The binder covers a patch of strands and loops on a DUF7352 domain-containing protein from Bacteroidales, a surface where hydrophobic and aromatic side chains lie alongside acidic ones.

Target sequence: MKRIFKYSLEILDRQEVELPAGAKILSVQAQNGLPQIWAMVDDSQVKTDMVHIRIIGTGYEIPDADSLEYIGTVQLINGECVFHVFKEVDHGKQSDQD

Starting design, a helical minibinder of 84 residues: NNEEFKEARRKMKRIMARVQRSGALTARKLYEFSVILGKFLDELEEKAENGAPEEEAEELFEETKKEHKEKFPEDGIDDEILAD

Folding the sequences together gives this model.
Amino acid sequence: MKRIFKYSLEILDRQEVELPAGAKILSVQAQNGLPQIWAMVDDSQVKTDMVHIRIIGTGYEIPDADSLEYIGTVQLINGECVFHVFKEVDHGKQSDQD
Amino acid sequence: NNEEFKEARRKMKRIMARVQRSGALTARKLYEFSVILGKFLDELEEKAENGAPEEEAEELFEETKKEHKEKFPEDGIDDEILAD
Repeated sequence: MKRIFKYSLEILDRQEVELPAGAKILSVQAQNGLPQIWAMVDDSQVKTDMVHIRIIGTGYEIPDADSLEYIGTVQLINGECVFHVFKEVDHGKQSDQD
Repeated sequence: NNEEFKEARRKMKRIMARVQRSGALTARKLYEFSVILGKFLDELEEKAENGAPEEEAEELFEETKKEHKEKFPEDGIDDEILAD
């Protein structure tokens, strides 16, 4: 059965989030001052994937931008802290597949 | 007395932009720095609304820089980045 679940992120440059295999990340938003992602999942899925998440501040260089899929932007501390959240994609894939 | 508080706010906003452009911080450290700055901005606005003496703006600014150095002495933000 398809459902949408929420997964909390830590405020880290890089992290791995374990999701049910085939999960589709829909969005990211700040909730209670911390970034959260929502994903469409199959709640009967027993296999998992490790999803590699990048959190990048405004104005930072992104030399590997072609390997990143944008999820969204969150504003923390009344807009004083703005983070852009990405998923890393497989080596060799074209970014336009998503 | 309002102009000194506006200048302190502008200085802090310039520092924030400089820190962001520097790329010097991990996301965690940027967030923690931003928490300290948010507190400064809230206190600065409260002082201005209450008619606090003008020198309290600069005192709060220097106190904020000191708090940062005490809590995060090795975070890659040095005096050059914190300078106006």

All structures and binding changes here are computational predictions, unconfirmed by measurement. Each candidate is made from the best design so far and compared with it. Target residues are always marked as such; all others belong to the binder.

Problem: What follows from mutating loop residue Thr26 to Asp and Ser34 to Ala in helix 2?

Solution: The candidate comes out about level in the prediction, so the starting design stays. Asp26, like threonine, only grazes target Asp13. Ala34 keeps serine's contact with target Cys81 and adds target Ile77, while Leu37 reaches target Glu80, all without a net gain.

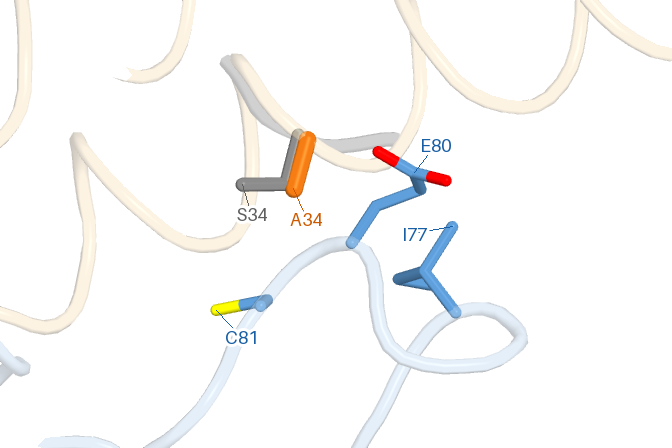
Ser34 to Ala, with the old side chain gray, the new one orange, and target Ile77, Glu80 and Cys81 blue. Dashes in these pictures mark polar contacts in a single prediction; the text follows the consensus of the predictions, so the two can differ.

Problem: How does Thr26 to Asp fare alongside Lys6 to Arg in helix 1?

Solution: The modelled interface is essentially unchanged, and neither mutation is kept. Position 6 has no lasting target contact either way. Asp26 brings its negative charge near target Asp13 at no evident cost.

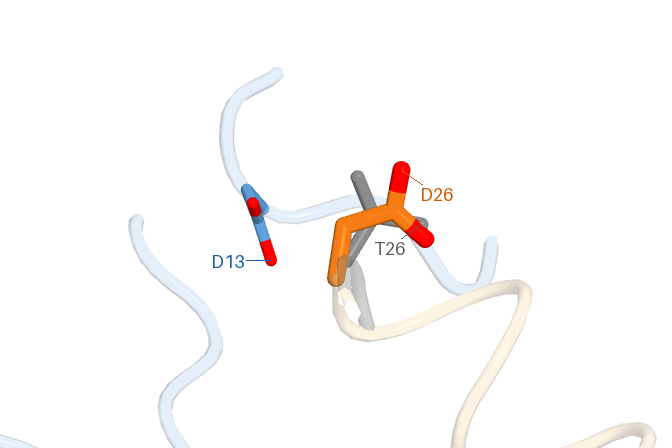
Thr26 to Asp beside target Asp13.

Problem: What do Tyr31 to Trp and Val35 to Phe do in helix 2?

Solution: They are predicted to destabilize the complex greatly. Tyr31 lies against target Ile11, Leu76, Ile77, Cys81 and Phe83, and Val35 against target Ile77. The larger rings may overcrowd this hydrophobic patch, but the candidate cannot be placed reliably on the target.

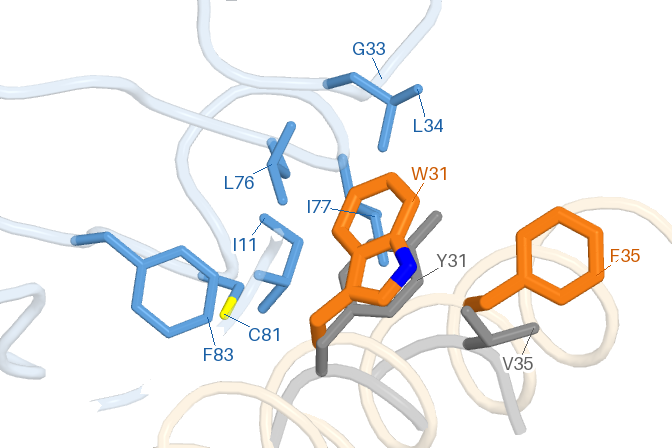
Tyr31 to Trp and Val35 to Phe among target Ile11, Leu76, Ile77 and Phe83.

Problem: What about Gln20 to His in helix 1, with Thr26 to Ile?

Solution: This candidate is far inferior by the score. Originally Gln20 skims target Thr58, Gly59, Tyr60 and Glu80, and Thr26 skims target Asp13. Such light contacts do not explain the loss, and the new binding position is uncertain.

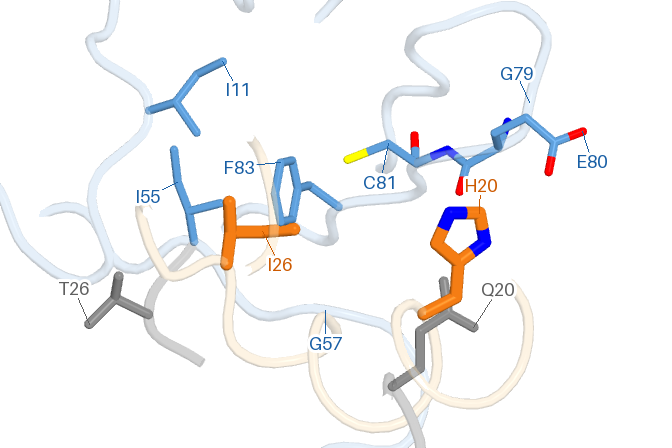
Gln20 to His and Thr26 to Ile, overlaid on the earlier pose, with target Ile11, Gly57 and Glu80.

Problem: How does the complex respond to Lys13 to Phe in helix 1, plus Ser34 to Ile?

Solution: The modelled interface deteriorates sharply. No dependable arrangement shows whether Ile34 still meets target Cys81. Phenylalanine cannot form Lys13's salt bridge with target Glu80, a plausible cause, though either mutation could be responsible.

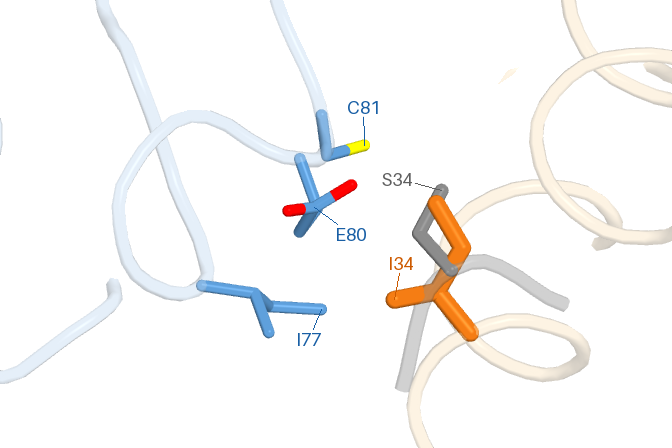
Ser34 to Ile near target Ile77, Glu80 and Cys81.

Problem: What happens with Gly23 to Trp in the loop and Ala27 to Trp in helix 2?

Solution: The pair comes out far behind in the prediction. Gly23 brushes target Tyr60, while Ala27 nestles against target Leu12, Asp13 and Phe83 and makes a backbone hydrogen bond to that aspartate. Tryptophan may not fit such close quarters, though the new contacts are unresolved.

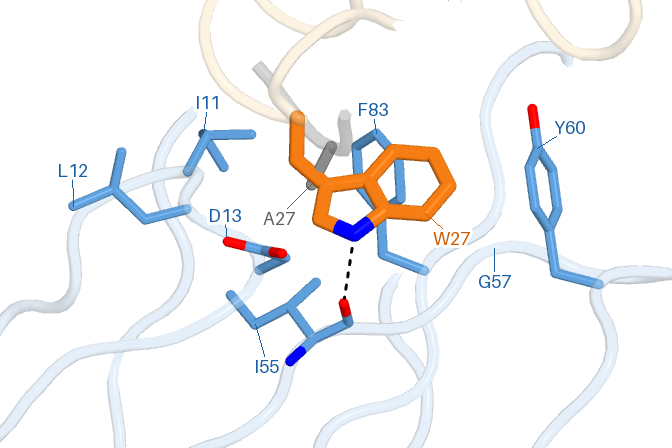
Ala27 to Trp among target Leu12, Asp13, Tyr60 and Phe83.

Problem: Where do Lys13 to Gly and, in helix 2, Leu30 to Arg leave the design?

Solution: It is inferior by the score, with no trustworthy placement. Glycine gives up the salt bridge to target Glu80. Arginine puts a charge where leucine rests on target Tyr60 and Phe83, probably a poorer match for that largely nonpolar spot.

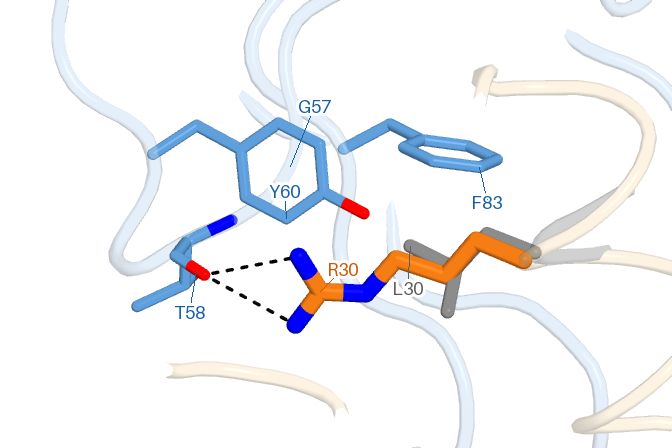
Leu30 to Arg beside target Tyr60 and Phe83.

Problem: What is the effect of Thr26 to Asn with Ser34 to Thr?

Solution: The modelled interface deteriorates. Asn26 still only grazes target Asp13. Thr34 adds target Ile77 and Glu80 to the existing contact with target Cys81, and Met16 settles against target Glu80. The added contacts leave the decline unexplained.

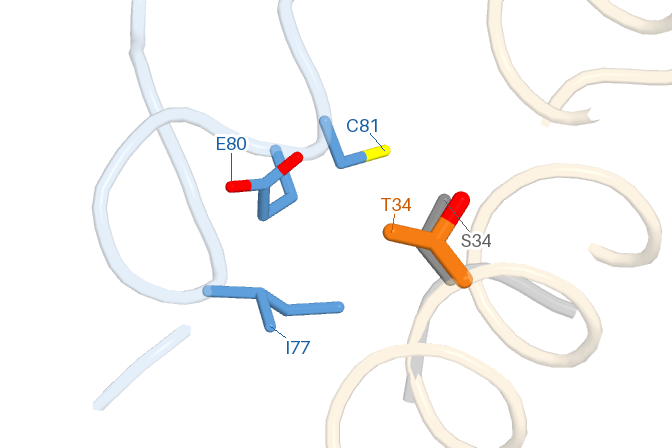
Ser34 to Thr with target Ile77, Glu80 and Cys81.

Problem: How do Arg21 to Val in helix 1 and Arg28 to Ile in helix 2 fare?

Solution: They are predicted to destabilize the complex severely, and its geometry becomes uncertain. The arginines make only glancing contact, with target Gly59 and Ile11 respectively. Perhaps their charge suits this acidic surface, or the beta-branched replacements weaken the helices.

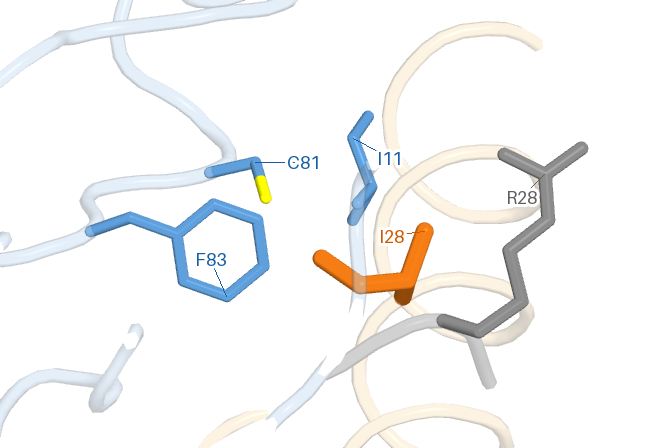
Arg28 to Ile, overlaid on the earlier pose, with target Ile11, Cys81 and Phe83.

Problem: What comes of Tyr31 to Phe and Leu41 to Asp, both in helix 2?

Solution: The candidate comes out behind in the prediction. Phe31 retains tyrosine's partners. Leu41 leans on target Glu80, whereas Asp41 sets a like charge beside it, so repulsion is a likely contributor, although the missing tyrosine hydroxyl may matter too.

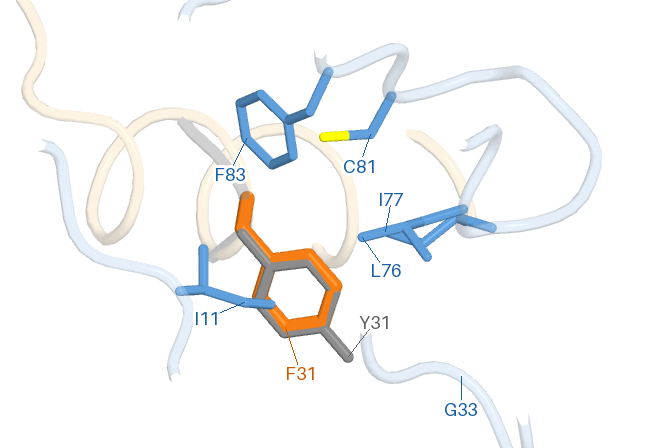
Tyr31 to Phe among target Ile11, Leu76, Ile77, Cys81 and Phe83.

Problem: What if Met16 to His in helix 1 accompanies Ser34 to Trp?

Solution: The result is about equal by the score, and the starting design remains the best design so far. His16 loses methionine's faint touch on target Glu80, while Trp34 covers both target Glu80 and Cys81. Gln20 gains a hydrogen bond to the backbone of target Thr58, but Tyr31 leaves target Cys81, so gains and losses may cancel.

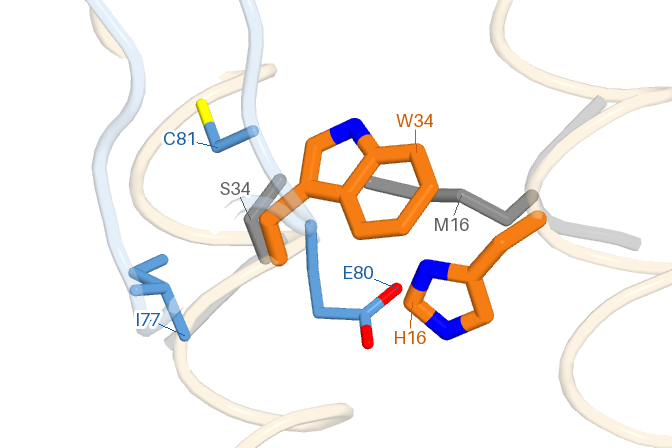
Ser34 to Trp and Met16 to His with target Ile77, Glu80 and Cys81.

Problem: How does Ser34 to Phe perform with Val35 to Ile?

Solution: Together they are predicted to destabilize the complex. Phe34 reaches target Glu80 as well as target Cys81, much as tryptophan does, and Ile35 keeps valine's contact with target Ile77. These contacts offer no clear reason.

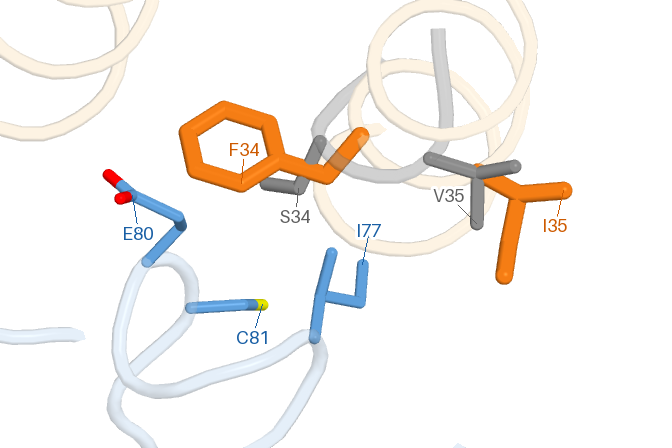
Ser34 to Phe and Val35 to Ile beside target Ile77, Glu80 and Cys81.

Problem: What results from Gln20 to Tyr and Tyr31 to Gln?

Solution: The modelled interface deteriorates greatly, leaving no credible binding position. Glutamine probably cannot replace the aromatic ring on the hydrophobic patch around target Leu76 and Phe83. A bulky tyrosine at the lightly engaged position 20 may also hurt.

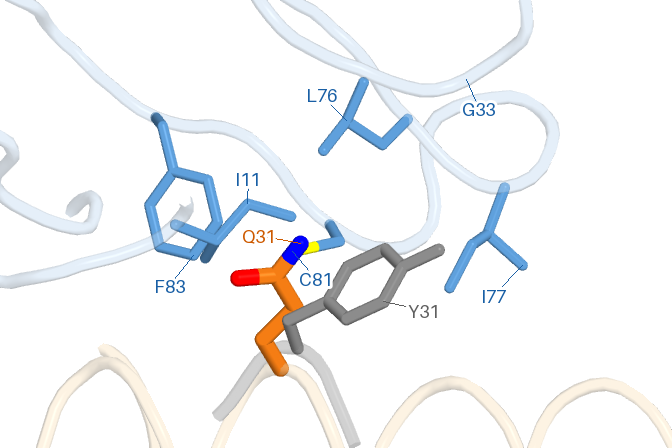
Tyr31 to Gln, overlaid on the earlier pose, with target Ile11, Leu76, Ile77 and Phe83.

Problem: And if Gln20 to Tyr is paired with Ala27 to Lys?

Solution: The candidate comes out far behind in the prediction, and its contacts cannot be established. Lysine might seem to complement target Asp13, but it may be too long for alanine's niche by target Leu12 and Phe83. Its effect cannot be separated from that of Tyr20.

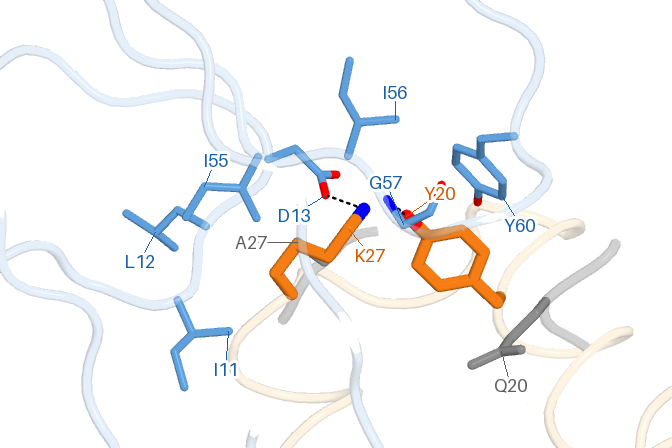
Ala27 to Lys and Gln20 to Tyr with target Leu12, Asp13, Gly57 and Tyr60.

Problem: What do Met16 to Phe and, in helix 3, His68 to Leu bring?

Solution: This candidate is far superior by the score and becomes the best design so far. Phe16, like methionine, hardly meets target Glu80, and position 68 has no consistent target contact before or after. Direct contacts do not explain the gain; one or both hydrophobic replacements may firm up the binder's own fold.

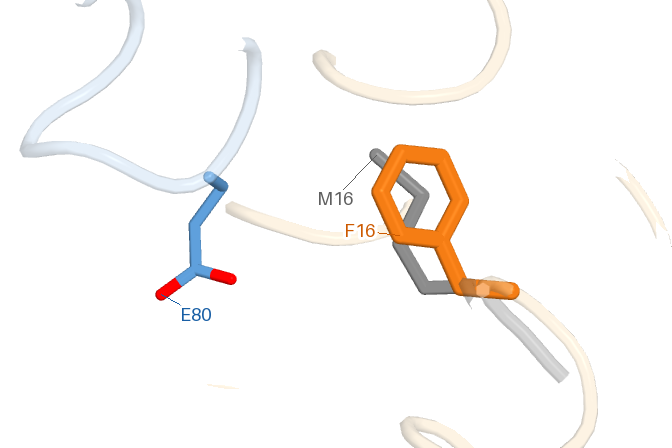
Met16 to Phe near target Glu80.

Problem: With Phe16 and Leu68 carried forward, what follows from Gln20 to Phe and Tyr31 to Phe?

Solution: The mutations are predicted to destabilize the complex greatly and are dropped. In the best design so far, Gln20 hydrogen-bonds to the backbone of target Thr58; Phe20 merely rests against target Gly57 and Thr58. Phe31 loses target Cys81 and Val35 loses target Ile77, though Leu37 gains target Glu80. Removing the amide, the hydroxyl or both may be costly.

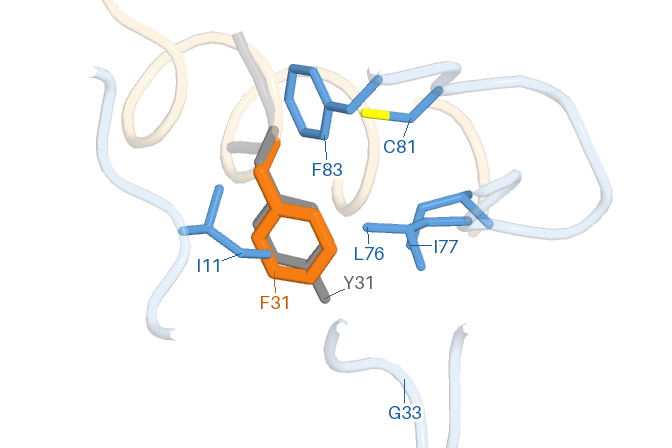
Tyr31 to Phe with target Ile11, Leu76, Ile77, Cys81 and Phe83.

Problem: What happens with Gly23 to Ser and, in helix 2, Gly38 to Lys?

Solution: The modelled interface improves, and both mutations are kept. Where glycine only brushes target Tyr60, Ser23 sits against it and hydrogen-bonds to the backbone of target Glu61. Lys38 turns a faint touch on target Ile77 into packing against target Ile77, Asn78 and Glu80, where its positive charge may be welcome. Together these apparently outweigh Val35's lost contact with target Ile77.

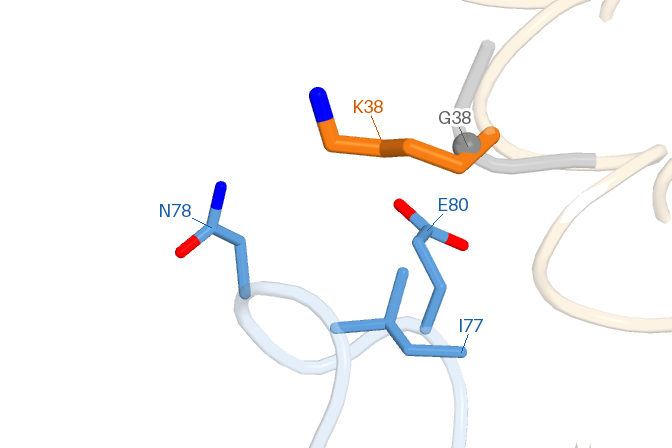
Gly38 to Lys beside target Ile77, Asn78 and Glu80.

The best design overall carries Met16 to Phe, Gly23 to Ser, Gly38 to Lys and His68 to Leu. It comes out far ahead of the start in the prediction, with a confidently modelled interface.

Final sequence: NNEEFKEARRKMKRIFARVQRSSALTARKLYEFSVILKKFLDELEEKAENGAPEEEAEELFEETKKELKEKFPEDGIDDEILAD

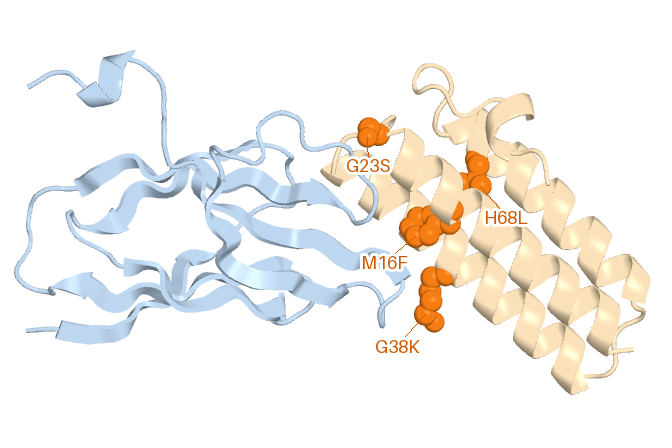
The whole final complex, with the target pale blue, the binder pale orange, and side chains that differ from the start as orange spheres.

Against this target, the predictions favor an interface centered on helix 2: a small Ala27 beside target Leu12 and Asp13, a hydrophobic Leu30 on target Tyr60 and Phe83, and Tyr31 across the patch around target Leu76 and Ile77. Near target Glu80, they favor the Lys13 salt bridge and packing by Lys38 and Leu41.

Along the target loop from Thr58 to Glu61, they favor hydrogen bonds from Gln20, Ser23 and the backbone of Leu25. Hydrophobic Phe16 and Leu68 help as a pair despite scant target contact, while position 34 follows no simple size rule.

The predictions argue against bulk at position 27, rings at 20, an acid at 41, and replacing Lys13, Tyr31 or the Arg21 and Arg28 pair. Because every candidate carries two mutations, these single-position preferences remain inferences.